Side-chain swaps in a minibinder against a PRC-barrel protein

The target, a bacterial PRC-barrel domain-containing protein: MSITFGDNVRILSSPETDDKGLTGKLGQVYGETTPSVTAVEVIGEVRNDYAINVAIEGIGSELWFAPELLELVDHAEGTEIVIGSYRAVRKADGTWDESGTNTSKEWWQFWK

The starting design, a 94-residue minibinder: ELIRYISQLEKLIREIIELIMNPPKDKDEFLKELKEYIKEFKKVLDKFEKLFNELLKEVEDPDNDKSVHMVRVALKNNKKFFEKLVEYYNEAKQ

Modelled complex:
Amino acid sequence: MSITFGDNVRILSSPETDDKGLTGKLGQVYGETTPSVTAVEVIGEVRNDYAINVAIEGIGSELWFAPELLELVDHAEGTEIVIGSYRAVRKADGTWDESGTNTSKEWWQFWK
Amino acid sequence: ELIRYISQLEKLIREIIELIMNPPKDKDEFLKELKEYIKEFKKVLDKFEKLFNELLKEVEDPDNDKSVHMVRVALKNNKKFFEKLVEYYNEAKQ
């Protein structure tokens, strides 16, 4: 299963993650990149020029990991992104339900 | 649509990685394909940023909102990717 924006992941054991005290911690995926282009510093060995940005509770910065050091826990079903009138809800299959975004604005305008 | 832009950018990054790792033999063809990805990436990125900024006007305290932070980081990561991709293209063109 591919890891995508919003997924819950666990940091796996390695010499580097053990040393940094990160092993076993839970995080959420905030993005991806290709280190050969962006030169971001990556925890772990980059094998396919691919790194994942993870926000870890209790750690003030989002860190970049080699995908091999991440275990997909789940797709964070029920997680909401709410920004003003915009709402998206994470579904169990890793997709997002954007209920109310387009329908809310158009429907509400109609009934005002 | 905000999340759809994020998903579209994820797909574009993966396609760009594939292009870089398995380029066509003809350098001019490689540069042409990369340039098309840069154009498409910029289109989606601009739409993402515009929509996000419009939605931010509706938020009372955006600097203390977790949803805002999560999307702001996504935007930052994609803007950095775009900037570096343009630099990469220009260096490869030489």

The binder laid three helices against a site made largely of strands and loops. One part was hydrophobic, formed by target F5, Y30, I81, I83, Y86 and W96, with the acidic E98 nearby. Further along, helix 1 crossed a more polar stretch, including target E32, T34, N48 and Y50, while the far end of helix 3 rested on target V37 and T38. No experiments stand behind the structures or binding outcomes here; all are predictions. Each candidate was made from, and compared with, the best design so far, called the working design.

The first candidate, M70G in helix 3, was predicted to be affinity-lowering. The methionine had nestled among target F5, Q28, Y30 and I81, whereas glycine only grazed F5 and Y30. Neighboring contacts shifted too, with binder H69 and V73 both letting go of target E62. A long, flexible, nonpolar side chain fits well between aromatic rings, and removing it probably left a cavity. Glycine also tends to destabilize helices. The methionine stayed.

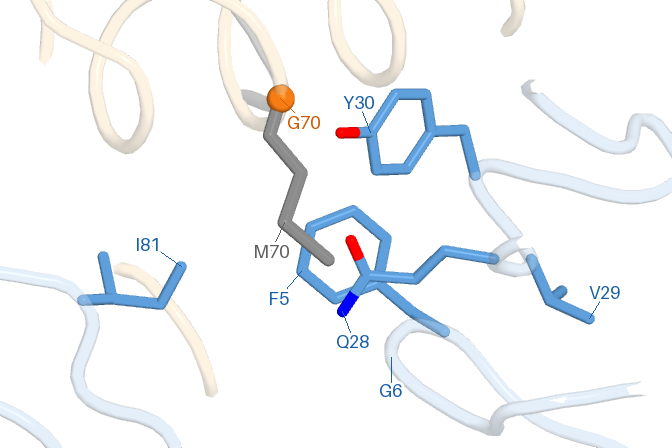
M70G among target F5, Q28, Y30 and I81, with the old side chain gray, the new one orange and target residues blue, as in every close-up. Here and below, any dashes link polar atoms that lie close in one sampled model; the discussion ignores those that don't recur across predictions.

Within helix 1, the I17Y swap did not appreciably alter the computed affinity. Tyrosine kept the isoleucine's contacts with target T34 and Y50, reached N48 and D49, and hydrogen-bonded to the N48 backbone. Meanwhile, binder M21 lost its own contact with target N48. The gain at one position may have been offset a helical turn away, and the swap was not kept.

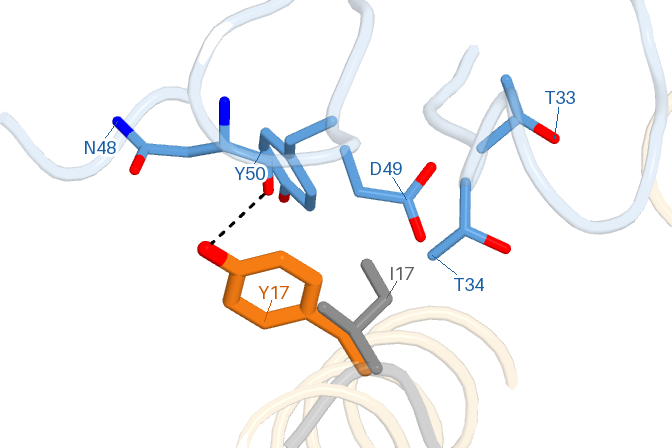
I17Y beside target T34, N48, D49 and Y50.

Checked in silico, a candidate combining E10K, I17K and M21Q in helix 1 with F81S in helix 3 looked like a downgrade. Binder E10 had sat close to target E32, a like charge, and lysine turned that pairing into a salt bridge but gave up a hydrogen bond to the target F5 backbone. Binder K17 traded target Y50 for D49, and binder Q21 no longer rested on target N48. Serine at binder position 81 retained almost none of the phenylalanine's packing against target T34 and T38. The lost contacts plausibly outweighed the better charge match, although no single swap could be blamed. All four were dropped.

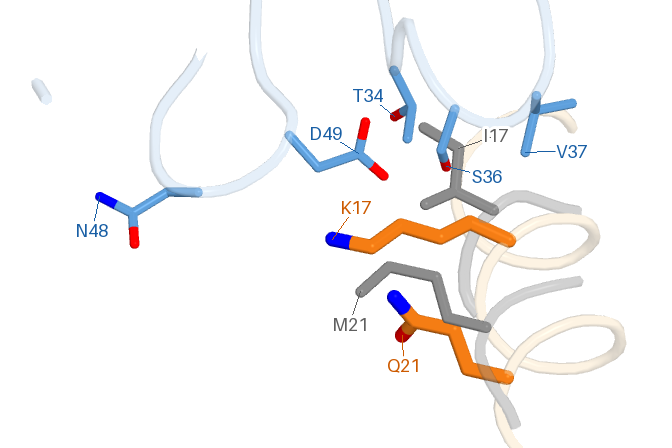
I17K and M21Q near target T34, N48 and D49, with the old binder laid onto the new pose.

Carrying R4F in helix 1, the binder was essentially unchanged in modelled binding. Arginine had formed a salt bridge with target E98, which phenylalanine merely brushed. Salt bridges open to water often contribute little, because both partners are well solvated when apart, and that may have been the case here. The working design kept R4.

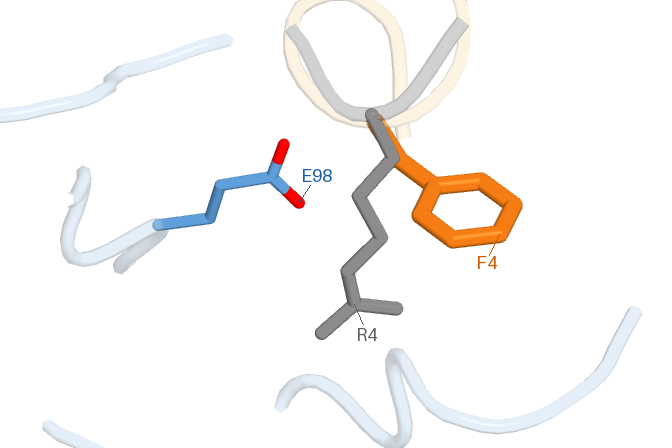
R4F next to target E98.

As for V59Y, in the loop after helix 2, this candidate was predicted to bind much like the working design. Valine had leaned on target I83, and tyrosine extended that contact to G84, while the distant salt bridge between binder R4 and target E98 disappeared. Glycine offers a ring little surface to cover, which may be why the extra reach brought no benefit. Valine was retained.

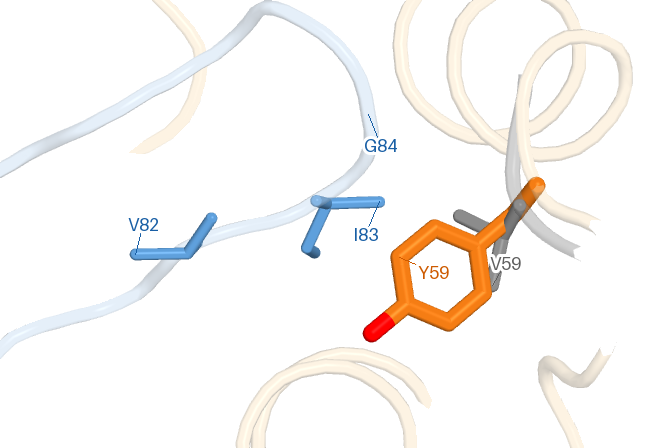
V59Y alongside target V82, I83 and G84.

For the V68T candidate, altered in helix 3, binding was expected to be on par with the working design's. Threonine resembles valine in shape but replaces a methyl group with a hydroxyl, and it largely lost the contact with target I83. Binder H69 and V73 also parted from target E62. Several other binder residues surrounded target I83, so one weakened contact was perhaps easy to spare. The swap was set aside.

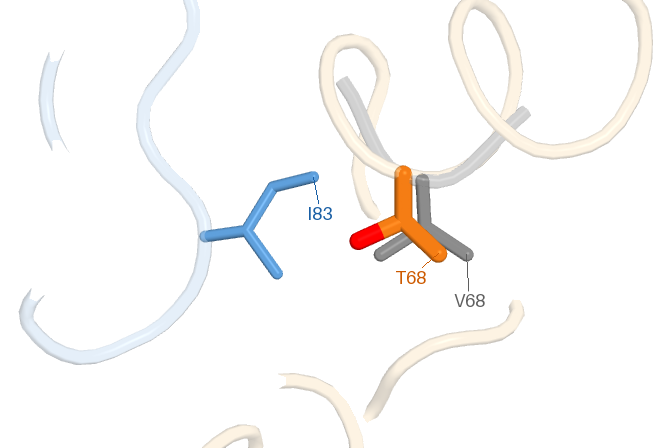
V68T next to target I83.

The E1M candidate, changed at the binder's N-terminus, was predicted to be affinity-enhancing. The contacts did not explain this, since both residues made the same hydrogen bond to target E98 through their backbone. One possibility is that removing a negative charge near that acidic residue eased repulsion. E1M entered the working design.

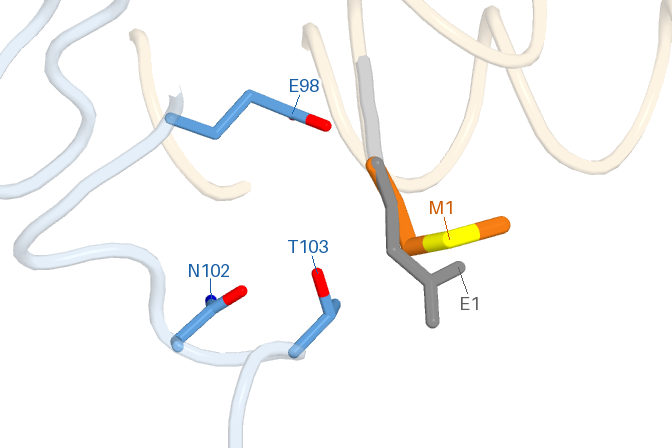
E1M near target E98, N102 and T103.

At the start of helix 1, the L2V swap left the computed affinity about where it was. The smaller valine still lay against target Y86, although neighboring binder I3 stopped packing against that ring. Either aliphatic side chain apparently gave the tyrosine enough cover, and leucine remained.

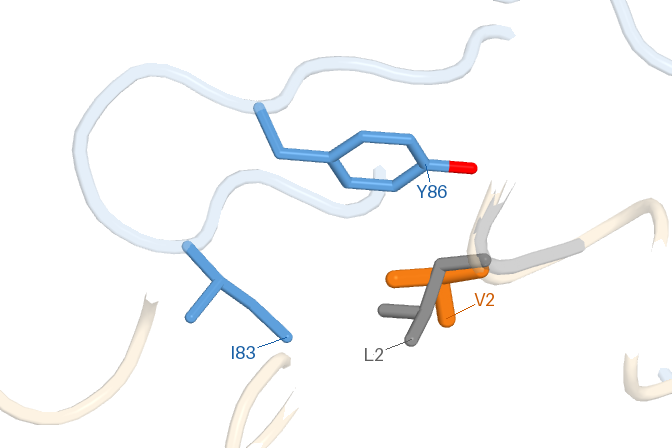
L2V beside target I83 and Y86.

In silico, pairing F52L in helix 2 with R72K in helix 3 looked like a wash. Leucine scarcely reached target I83, where phenylalanine had packed, and binder L55 lost its contact with that residue as well. Neither arginine nor lysine at position 72 engaged the target steadily. As with V68T, thinning the cover over target I83 seemed tolerable. Neither swap was carried forward.

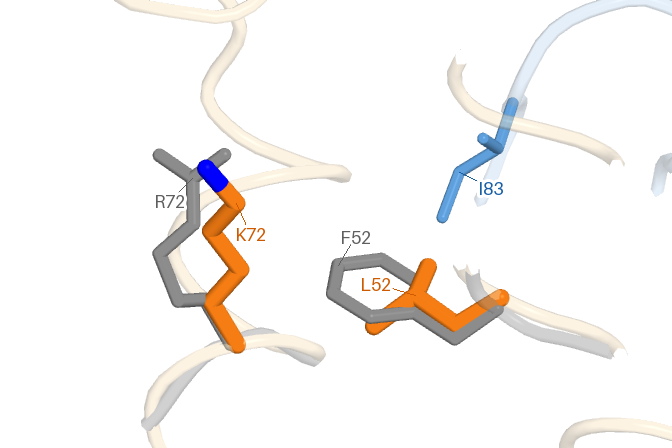
F52L and R72K, shown with target I83.

With H69Y in helix 3, the binder was level with the working design in modelled binding. Histidine had hydrogen-bonded to target E62; tyrosine instead bonded to target S61 and lay against Y30. Binder V73 likewise moved from target E62 to S61, and binder M70 lost touch with target Q28. This looked like an exchange of comparable interactions, and histidine stayed.

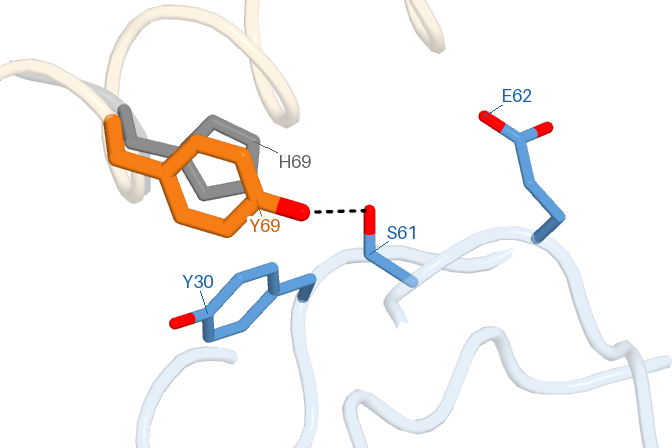
H69Y among target Y30, S61 and E62.

Back at the N-terminus, the M1F candidate was predicted to bind the target more loosely. The backbone hydrogen bond to target E98 persisted, so again the contacts offered no explanation. Phenylalanine is uncharged like methionine, which suggested that charge was not the whole story at this position; a slim, flexible chain may have been easier to accommodate than a rigid ring. M1 was kept.

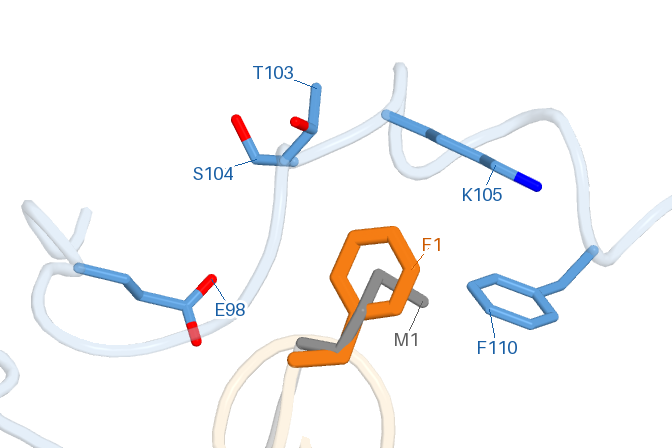
M1F near target E98, T103, S104, K105 and F110.

For E10R in helix 1, binding was expected to be weaker than the working design's. Arginine formed a salt bridge with target E32, touched T4 and hydrogen-bonded to the target I3 backbone. However, the glutamate's bond to the target F5 backbone vanished, binder R14 lost its own bond to target I3, and binder I13 came away from target E32. The same losses had accompanied the candidate containing E10K. Glutamate probably supported a local network worth more than the cost of its unfavorable charge. Before correcting an apparent mismatch, it pays to ask what else the residue does. E10 stayed.

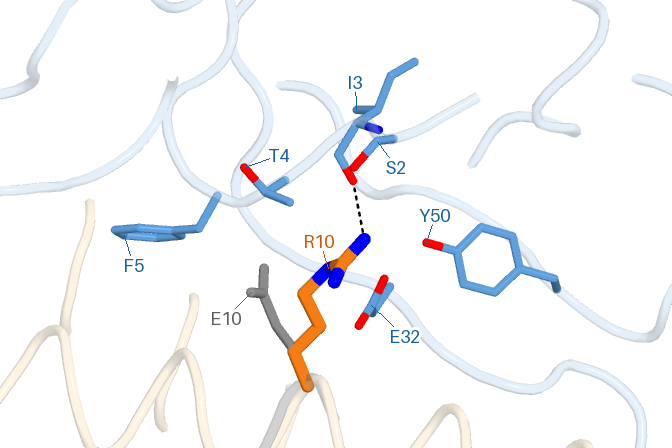
E10R among target I3, T4, F5 and E32.

The candidate joining I3M in helix 1 to A74F in helix 3 came out as affinity-enhancing in the predictions. Methionine preserved the isoleucine's contacts with target F5, Y86 and W96, reached I81 and E98, and added a backbone hydrogen bond to E98. Phenylalanine at binder position 74 met target F5, as alanine had, but with a much larger surface to offer. Binder R4 lost its salt bridge. Fuller packing around target F5 from two helices was a plausible cause, though neither swap was tested alone. Both entered the working design.

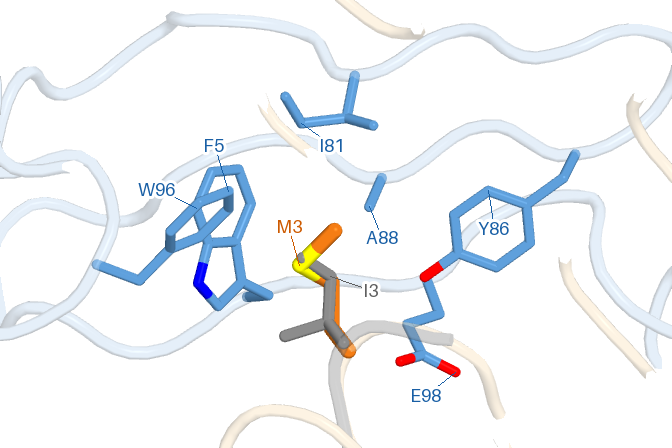
I3M among target F5, I81, Y86, W96 and E98.

Toward the end of helix 3, the K84Y swap decreased the binder's computed affinity. Both side chains rested on target V37 and T38, so the contacts gave no clear reason. Lysine can lay its hydrocarbon stem over small residues while keeping its charged tip in water, an arrangement that a stiff ring might have matched less well. Lysine was retained.

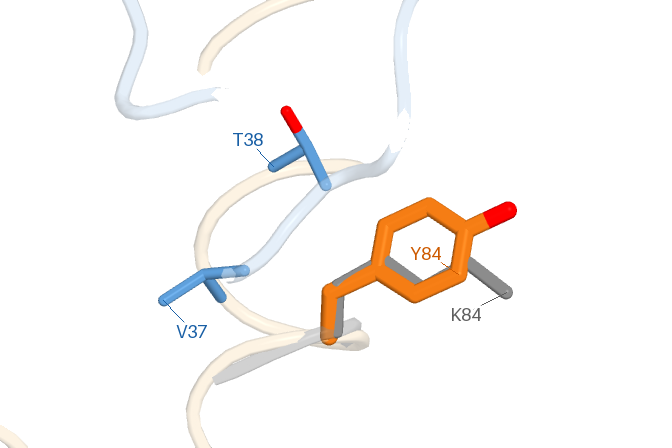
K84Y beside target V37 and T38.

Checked computationally, L56F in helix 2 looked like neither an upgrade nor a downgrade. Leucine had only skimmed target I83, and phenylalanine did no more. Added hydrophobic bulk generally helps only when it becomes buried against the partner, and this position seemed too peripheral for that. The swap was not adopted.

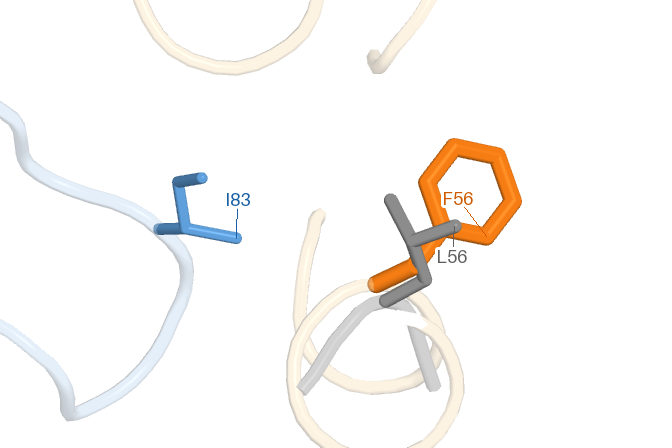
L56F near target I83.

Carrying I13L and I17R in helix 1, E58Q in helix 2 and K80L in helix 3, the binder was improved in modelled binding. Binder L13 touched target T33 as well as E32. Binder R17 kept the packing against target T34 and Y50, reached D49 and formed a salt bridge with E32, supplying positive charge while binder E10 stayed in place. Binder Q58 preserved the hydrogen bonds to target S85 without a negative charge, and binder L80 settled against target T38, which lysine had hardly reached. There were losses too, including the hydrogen bond from binder R14 to target Y50. A better charge match and added nonpolar contact may both have helped, but their shares could not be separated. All four swaps joined the working design.

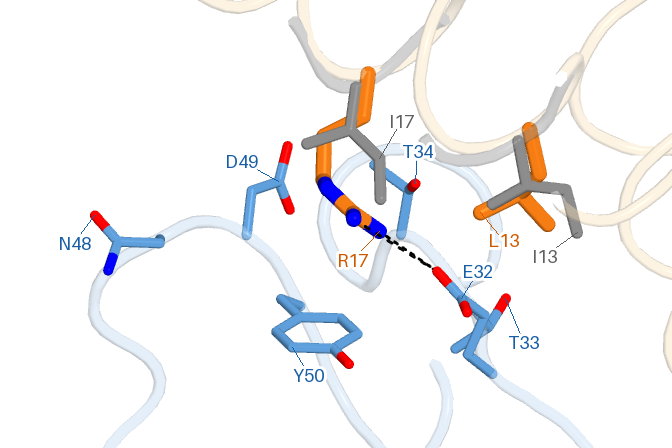
I17R and I13L beside target E32, T33, T34, D49 and Y50.

As for L13Y in helix 1, the candidate was predicted to bind about as tightly as the working design. Tyrosine kept the contacts with target E32 and T33, reached Y50, and added hydrogen bonds to T33 and T34. In exchange, binder R17 lost its salt bridge with target E32 and bonded to the target N48 backbone instead. The two binder side chains may have competed for the same space, cancelling any gain. Leucine stayed.

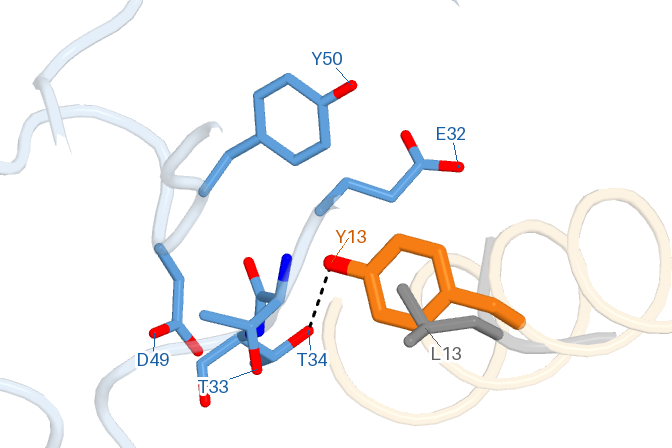
L13Y among target E32, T33, T34 and Y50.

The best design overall carried E1M, I3M, I13L, I17R, E58Q, A74F and K80L. Its predicted binding was far better than the starting design's, and its interface was modelled with confidence.

Its sequence: MLMRYISQLEKLLREIRELIMNPPKDKDEFLKELKEYIKEFKKVLDKFEKLFNELLKQVEDPDNDKSVHMVRVFLKNNKLFFEKLVEYYNEAKQ

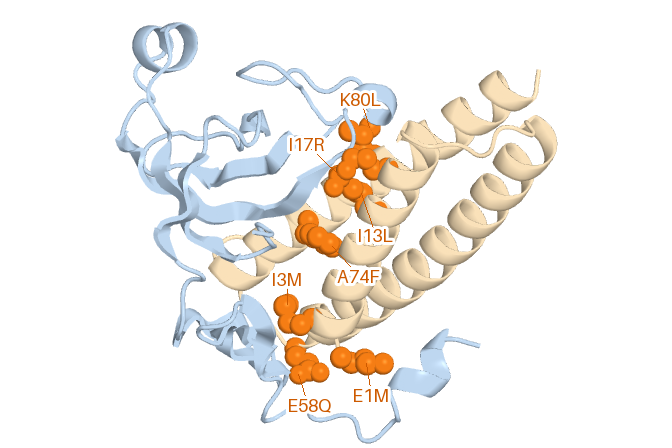
The whole final complex, with the target pale blue, the binder pale orange and the side chains that differ from the start as orange spheres.

Taken together, the predictions favored a binder that filled the hydrophobic patch around target F5, Y30, I81, Y86 and W96 with substantial nonpolar side chains. Binder M70 had the most direct support, while M3 and F74 were favored as a pair. Around target E32, they favored keeping glutamate at binder position 10, with its hydrogen bond to the target backbone, and supplying positive charge from R14 and R17, with leucine at 13. Over target V37 and T38, the preferred design placed L80, F81, L85 and Y88 alongside the flexible K84, although L80, like L13, R17 and Q58, was supported only as part of a group. At binder position 1, methionine was preferred to both glutamate and phenylalanine.

The predictions argued against stripping the side chain from binder position 70, reversing the charge at 10, or placing the tested aromatic rings at 1 and 84. They were largely indifferent to modest changes around target I83 and to the salt bridge from binder R4. Tyrosines at binder positions 13, 17 and 69 made new hydrogen bonds while their neighbors lost contacts, and brought no predicted gain, so a swap against this target is best judged by its effect on the whole neighborhood.